The target is the DUF4878 domain-containing protein from a Solirubrobacterales bacterium.

Target sequence: MFSSVDKAMADGDFAGACARFSSHQQATIVAGANRAGIKVTACAGALSTLIKRTGITRAQLAQTFGGGAAPKVQAVSVHGNQATVTYTTSTQGRKYTETDALVRESGQWKADRVVKRDPSG

Starting binder sequence: FEGLSPAERRSAEESVRLTERYKRLSLAAIQARMREVQAGPGTPAAERELDVLIRLLISNIFGTDRFLP

Structure prediction before any mutation:
């Protein structure tokens, strides 16, 4: 489920968060970490090291990424091993629309990149 | 912001405003502001500001929109 990245982050389960990402998205995160002087080879290490270095507590992590309602999927388009998903936040009248690109790797759909985000009220 | 209480609308609008304000900050400036807010009282407004700053920090460093607020 798309909200499961936020849940994993909220729980401090960085391996779980990274497992939701395609190899491309994981590589992007590792490269970003290395550009910032965080010397890691894996996505989980990049996330955990950044959180540690910046002093973000477990309570803050849980607050920042936790407690949200599951997003409502509005559209799915599947073409082979590629897909797009468009979803909004919960139906509380607040409209943030995001379209994500997914790829299928090793028999599982992985989050690859954010295609578009449209914050509208 | 239909279906939200007035307080919820103000909170959502503030999060959008904070995101727009802070998205241009350097990494160092984001970290400095985070330290300032963390040192102050833990009000609901402070928590909202930290939520935005943390997501912007992570997104900035990793070069991805995945974690944007």
């Amino acid at each position: 489920m798309f909200s499961s990245v936020d849940k994993a982050m909220a729980d401090g389960d960085f391996a779980g968060a990274c497992a939701r990402f395609s190899s491309h998205q994981q590589a992007t995160i590792v490269a970003g970490a290395n550009r910032a002087g965080i010397k890691v080879t894996a996505c989980a290490g990049a996330l955990s090291t950044l959180i540690k270095r910046t002093g973000i507590t477990r309570a803050q992590l849980a607050q920042t990424f936790g407690g949200g309602a599951a997003p409502k999927v509005q559209a799915v388009s599947v073409h082979g091993n590629q897909a797009t998903v468009t979803y909004t936040t919960s139906t509380q009248g607040r409209k943030y629309t995001e379209t994500d690109a997914l790829v299928r790797e090793s028999g599982q759909w992985k989050a690859d990149r954010v295609v578009k985000r449209d914050p509208s009220g | 912001f239909e279906g939200l209480s007035p307080a919820e609308r103000r909170s959502a609008e503030e999060s959008v405003r904070l995101t727009e304000r802070y998205k241009r900050l350097s990494l160092a400036a984001i970290q400095a502001r985070m330290r300032e807010v963390q040192a102050g009282p833990g009000t609901p407004a402070a928590e909202r500001e930290l939520d935005v700053l943390i997501r912007l920090l992570i997104s900035n460093i990793f070069g991805t929109d995945r974690f944007l607020p």

The structures described here are computer models, and the outcomes are estimates computed from predicted interfaces; none of it has been measured.

## Trial 1: D51T

The substitution D51T, on the binder's helix 3, was predicted to be advantageous. In the starting design, D51 hydrogen-bonded to target residues Q63 and T64 and packed against T64. T51 kept only the packing on T64, and the neighbouring I58 lost its contact with target L50. The contact list therefore shrank, and does not explain the gain. One possible reason is that threonine is uncharged, so no carboxylate has to be partly buried at the interface. T51 was carried into the parent sequence.

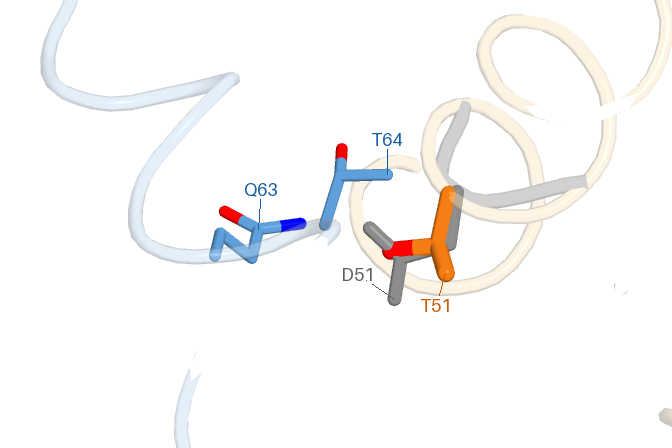
Close-up of D51T, with the old side chain in gray, the new one in orange and target residues Q63 and T64 in blue. Dashes in these pictures mark polar contacts in a single prediction; the text goes by what most predictions agree on, which may be fewer bonds.

## Trial 2: R48I and I58A

R48I and I58A, both on helix 3, were tolerated as a pair in the predictions, with no real change in either direction. R48 had only grazed target Q63, and I48 made no lasting contact. I58 had packed on target F65, which the smaller A58 scarcely reached. The binder also shifted in the model: L27 now packed on target R35 and A36, while E47 and L50 lost their contacts with Q63 and Q60. These new contacts may have offset the lost ones. The parent sequence kept R48 and I58.

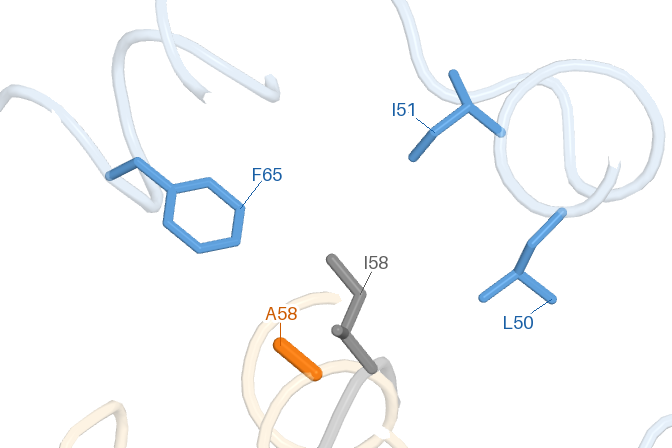
Close-up of I58A, with target residues L50, I51 and F65.

## Trial 3: I54Q and F62W

I54Q and F62W, two more helix 3 substitutions, were predicted to be severely damaging together. In the parent sequence, I54 packed on target I56 and T64, and F62 sat among I29, A33, A46, L47 and L50, a largely nonpolar group. With both changes the model could not place the binder reliably, so no new contacts can be read from it. Glutamine is a polar replacement for a nonpolar residue and tryptophan is bulkier than phenylalanine; either could be at fault, and the pair does not show which. Neither was kept.

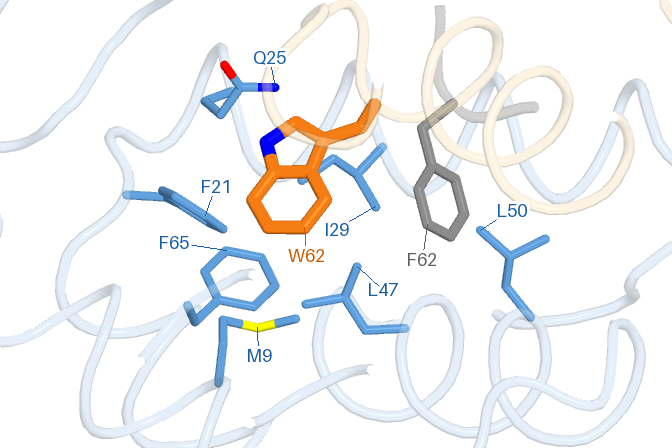
Close-up of F62W, with target residues M9, F21, Q25, I29, L47, L50 and F65.

## Trial 4: Q38R

Q38R, on helix 2, was predicted to be tolerated, ranking level with the parent sequence. Q38 had used its side chain to hydrogen-bond to the backbone of target G55 and to Q60. R38 held on to G55, added the backbone of T54 and let go of Q60. Elsewhere, T51 gained packing on Q63, while M34 lost I56 and E47 lost Q63. This looks like an exchange of one set of polar contacts for another. Q38 stayed in place.

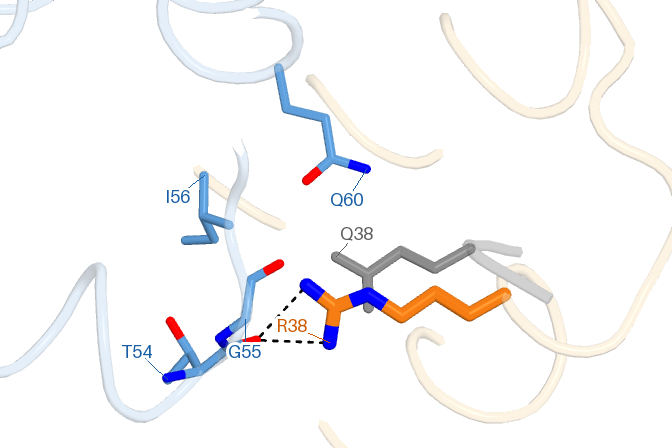
Close-up of Q38R, with target residues T54, G55, I56 and Q60.

## Trial 5: I54E

I54E, on helix 3, was tested alone and predicted to be damaging. I54 had packed on target I56 and T64. E54 still touched I56 and replaced the T64 packing with a hydrogen bond, but contacts from M34 to I56 and from Q38 and L50 to Q60 disappeared. A new backbone hydrogen bond from binder D65 to target R117 did not make up the difference. A likely reason is that a charged side chain is poorly suited to a place beside nonpolar I56. The parent sequence retained I54.

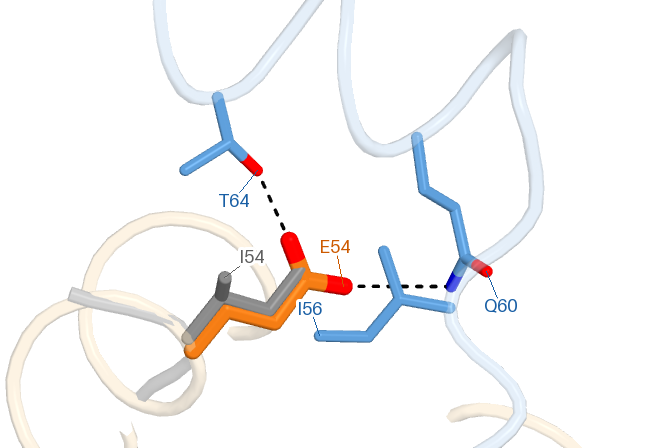
Close-up of I54E, with target residues I56, Q60 and T64.

## Trial 6: T51L and I61T

T51L and I61T, on helix 3, were predicted to be tolerated in combination. L51 still packed on target T64 and added Q63, and T61 continued to pack on L50 as I61 had. I58 gained contacts with L50 and I51, while E47 lost Q63. The main contacts survived both changes, which fits the neutral result. Neither substitution was adopted.

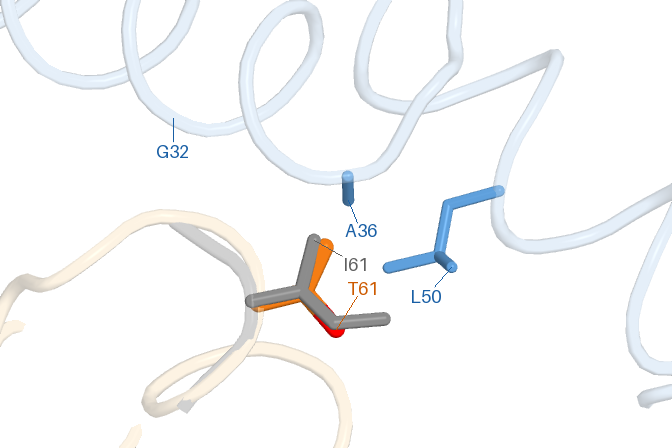
Close-up of I61T, with target residues G32, A36 and L50.

## Trial 7: R55L and L68Q

R55L, on helix 3, and L68Q, in the C-terminal tail, were predicted to be severely damaging together. R55 had formed a salt bridge with target D6, hydrogen-bonded through its side chain to the backbone of T64, and packed on T64 and F65. L68 had made only slight contact with R117. The changed binder had no reliable modelled position. Leucine cannot replace the charge of arginine, so losing the D6 salt bridge is a plausible cause, though L68Q was not tested separately. R55 and L68 remained.

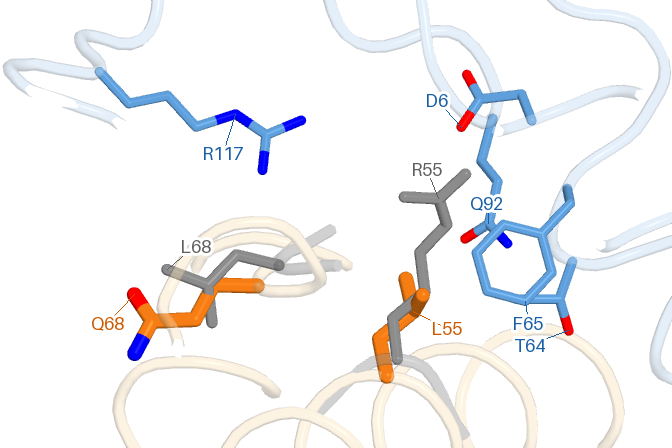
Close-up of R55L and L68Q, with target residues D6, T64, F65, Q92 and R117.

## Trial 8: Q38R and L57F

Q38R returned, this time alongside L57F on helix 3, and the pair was predicted to be advantageous. R38 hydrogen-bonded to the backbone of target T54 and G55 and packed on G55. L57 had packed on T54 alone, whereas F57 reached both T54 and L50. The binder shifted, bringing L27 onto R35 and A36 and I54 onto Q60, at the cost of contacts from M34, E47 and L50. Because Q38R alone had been neutral, the larger nonpolar surface of F57 may have helped, either by itself or in concert with R38. Both R38 and F57 entered the parent sequence.

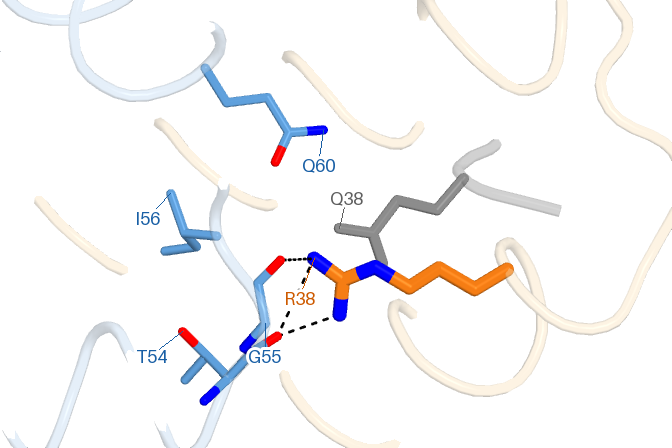
Close-up of Q38R, with target residues T54, G55, I56 and Q60.

## Trial 9: E2K and F62Q

E2K, near the N-terminus, and F62Q, on helix 3, were predicted to be severely damaging as a pair. E2 had no lasting contact with the target. F62, by contrast, packed on target F21, I29, L47 and F65, and its backbone hydrogen-bonded to Q25. The model gave no trustworthy placement afterwards. Polar glutamine is a poor match for that nonpolar group, which makes F62Q the likelier culprit, although the pair does not prove it. The parent sequence was unchanged.

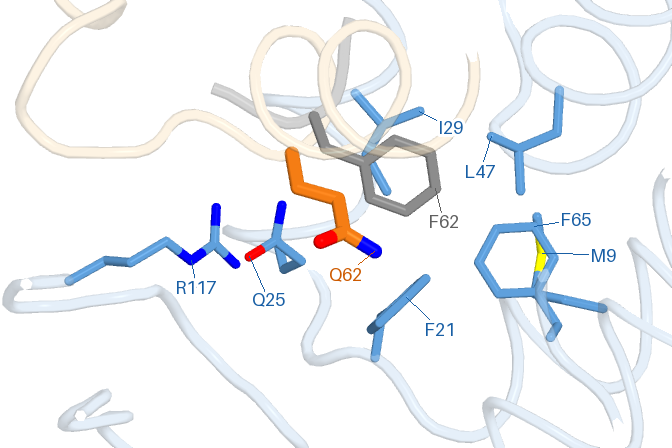
Close-up of F62Q, with target residues M9, F21, Q25, I29, L47, F65 and R117.

## Trial 10: T51I and F62E

T51I and F62E, both on helix 3, were predicted to be severely damaging together. I51 packed on target Q63 and T64, where T51 had made only light contact with Q63 and Q92. E62 kept the backbone hydrogen bond to Q25 and some packing on I29, but lost F21, L47 and F65. New contacts from E47, I54 and R55 did not compensate. Placing a negative charge among nonpolar residues is the probable problem, although the two changes were not separated. T51 and F62 stayed.

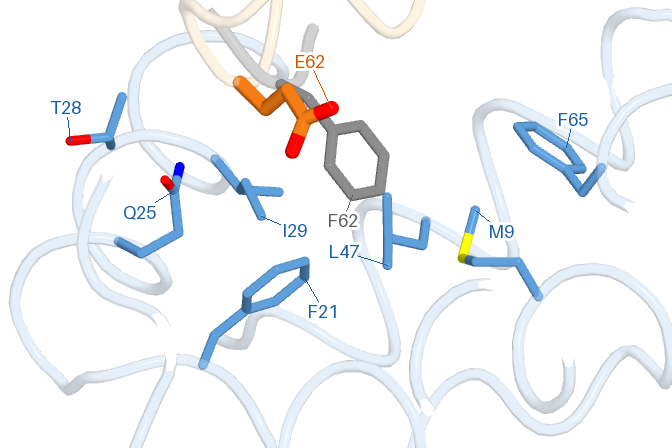
Close-up of F62E, with target residues M9, F21, Q25, T28, I29, L47 and F65.

## Trial 11: S15N and Q31M

S15N, on helix 1, and Q31M, on helix 2, were predicted to be advantageous together. S15 had only brushed target Q92, while N15 packed against it. Q31 had packed on T54; M31 kept that contact and added A36. M34 and F57 both gained packing on I56, and R66 gained a hydrogen bond to Y87. Methionine's nonpolar side chain suits a neighbour like A36, but the pair leaves the credit undivided. N15 and M31 were carried forward.

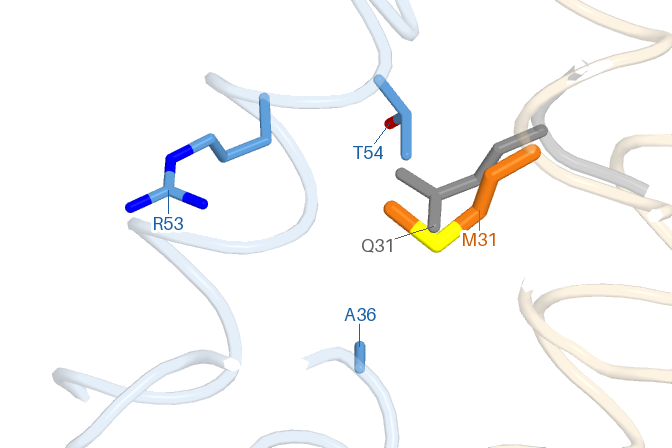
Close-up of Q31M, with target residues A36, R53 and T54.

## Trial 12: I54F and D65G

I54F, on helix 3, and D65G, in the C-terminal tail, were predicted to be severely damaging together. I54 had packed on target I56 and Q60; F54 kept I56 and exchanged Q60 for T64. G65 lost the backbone hydrogen bond that D65 had made to R117. The binder shifted, L27 lost R35, and M31 moved from A36 to L50. Phenylalanine's extra bulk may have forced the shift, but glycine's flexibility could also have contributed. Both substitutions were dropped.

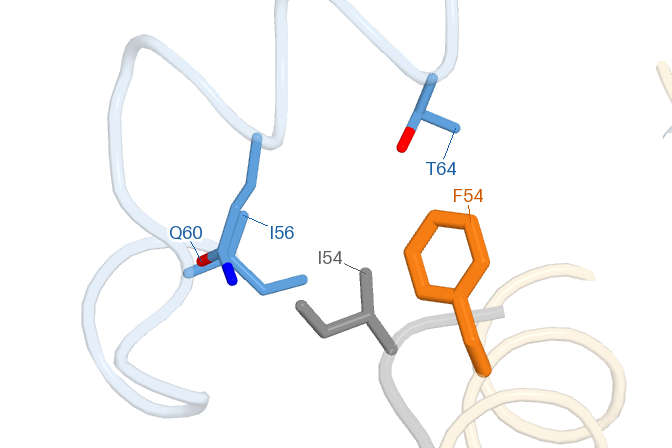
Close-up of I54F, with target residues I56, Q60 and T64.

## Trial 13: A12L and I58H

A12L, on helix 1, and I58H, on helix 3, were predicted to be severely damaging as a pair. A12 had lightly touched target Q92, and L12 had no stable contact. H58 still packed on T64 and F65, just as I58 had. Around them, N15 lost Q92, L27 lost R35, and M31 exchanged A36 for L50. Histidine is more polar than isoleucine, which may matter beside F65, but the contacts do not account for so large a drop. A12 and I58 were retained.

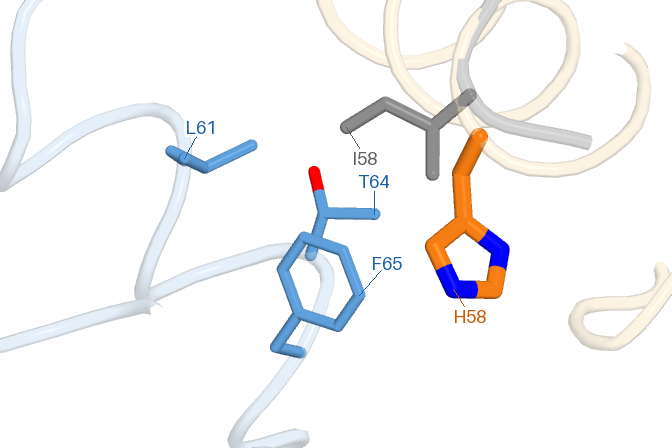
Close-up of I58H, with target residues L61, T64 and F65.

## Trial 14: T51Y and L68N

T51Y, on helix 3, and L68N, in the tail, were predicted to be damaging together. Y51 improved its own contacts, packing on target Q63 and Q92 and hydrogen-bonding to Q92. However, N68 lost the backbone hydrogen bond that L68 had made to R117. N15 and R55 also lost Q92, and R66 lost Y87. The bulk of tyrosine may have displaced its neighbours, though L68N may share the blame. The parent sequence did not change.

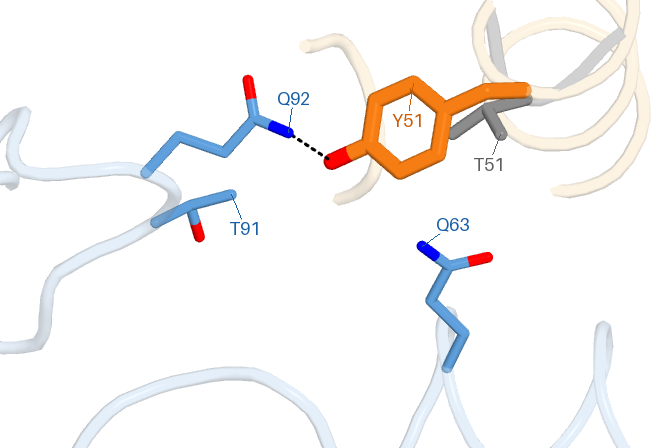
Close-up of T51Y, with target residues Q63, T91 and Q92.

## Trial 15: L4V and A12K

L4V, in the N-terminal loop, and A12K, on helix 1, were predicted to be tolerated together. L4 had touched target G93 only slightly, and V4 had no stable contact. K12 made light contact with Q92 and G93, much as A12 had with Q92. Both positions lie at the margin of the interface, which fits the lack of effect. Neither was adopted.

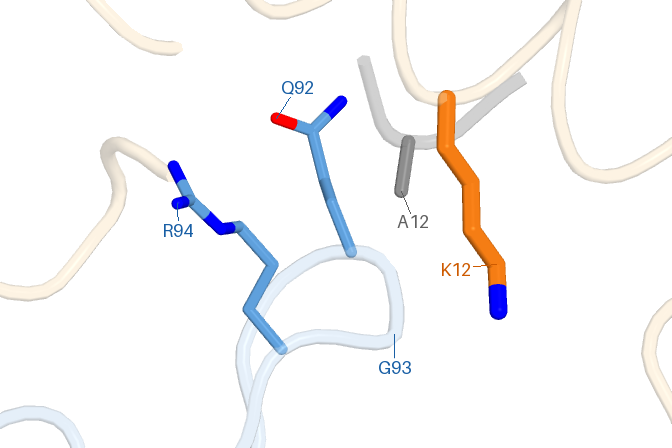
Close-up of A12K, with target residues Q92, G93 and R94.

## Trial 16: L27D and F57L

L27D, on helix 2, and F57L, on helix 3, were predicted to be tolerated together. D27 kept packing on target A36 but lost R35. L57 kept only L50 of the three residues F57 had touched, losing T54 and I56. M31 lost A36, and binder N60 lost its side-chain hydrogen bond to R35. A new salt bridge between binder D65 and target R117 may have offset some of this. L27 and F57 stayed in the parent sequence.

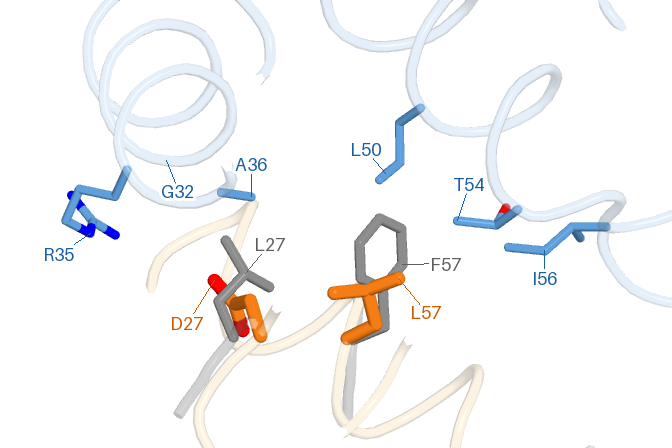
Close-up of F57L and L27D, with target residues G32, R35, A36, L50, T54 and I56.

## Trial 17: N15S and Y22L

N15S and Y22L, both on helix 1, were predicted to be tolerated together. S15 fell back to a light touch on target Q92, where N15 had packed. Position 22 had no lasting target contact before or after, and P69 lost its packing on Q92. Contacts with Q92 at this edge seem to add little, though an effect of Y22L could have masked a loss. N15 and Y22 were kept.

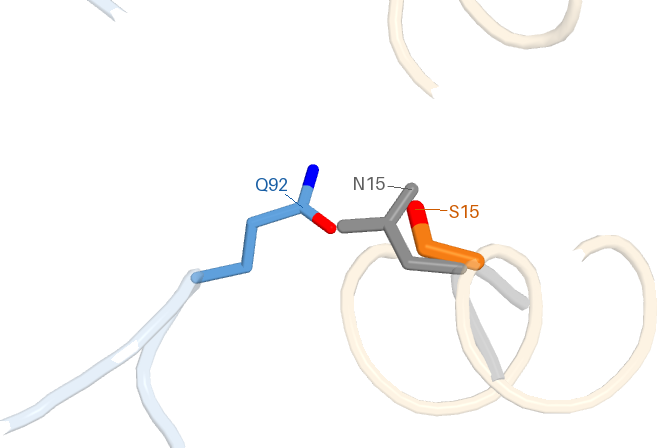
Close-up of N15S, with target residue Q92.

## Best design

The best design was the parent sequence that emerged from trial 11, carrying S15N, Q31M, Q38R, D51T and L57F. It was predicted to be much better than the starting design.

Final binder sequence: FEGLSPAERRSAEENVRLTERYKRLSLAAIMARMREVRAGPGTPAAERELTVLIRLFISNIFGTDRFLP

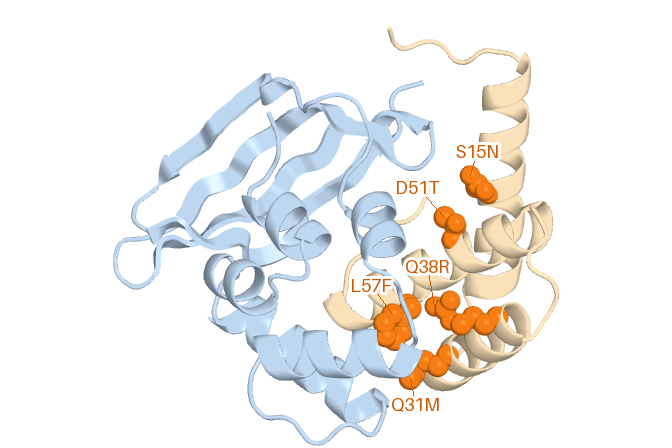
The whole final complex, with the target in pale blue, the binder in pale orange and the side chains that differ from the start as orange spheres.

## What this target wants from a binder

The predictions favor a nonpolar face on helix 3, supported by helix 2 and the C-terminal tail. Position 62 stands out: phenylalanine sits among target F21, I29, L47 and F65, and tryptophan, glutamine and glutamate all accompanied large losses, though always with a second substitution. Position 54 favors isoleucine beside I56. Glutamate was damaging there on its own, while glutamine and phenylalanine appeared only in failing pairs.

Other nonpolar positions look more forgiving. At 58, alanine was tolerated in a pair, but histidine was in a severely damaging one. Threonine at 61 and aspartate at 27 were also tolerated in pairs. Phenylalanine at 57 and methionine at 31 arrived with gains, yet neither was isolated, and returning 57 to leucine alongside L27D cost nothing.

Among polar positions, the predictions favor keeping arginine at 55, near T64 and F65, with the caveat that its only replacement was paired. Arginine at 38 can reach the backbone of T54 and G55, but was neutral by itself. R66, which was never varied, forms salt bridges with E98 and D100 in the final model and is a sensible residue to preserve. At 51, uncharged threonine was preferred to aspartate, and leucine was tolerated in a pair.

What the predictions advise against is putting charged or strongly polar side chains into the nonpolar centre, especially at 54 and 62, or assuming that a larger side chain with more contacts of its own will improve the whole interface.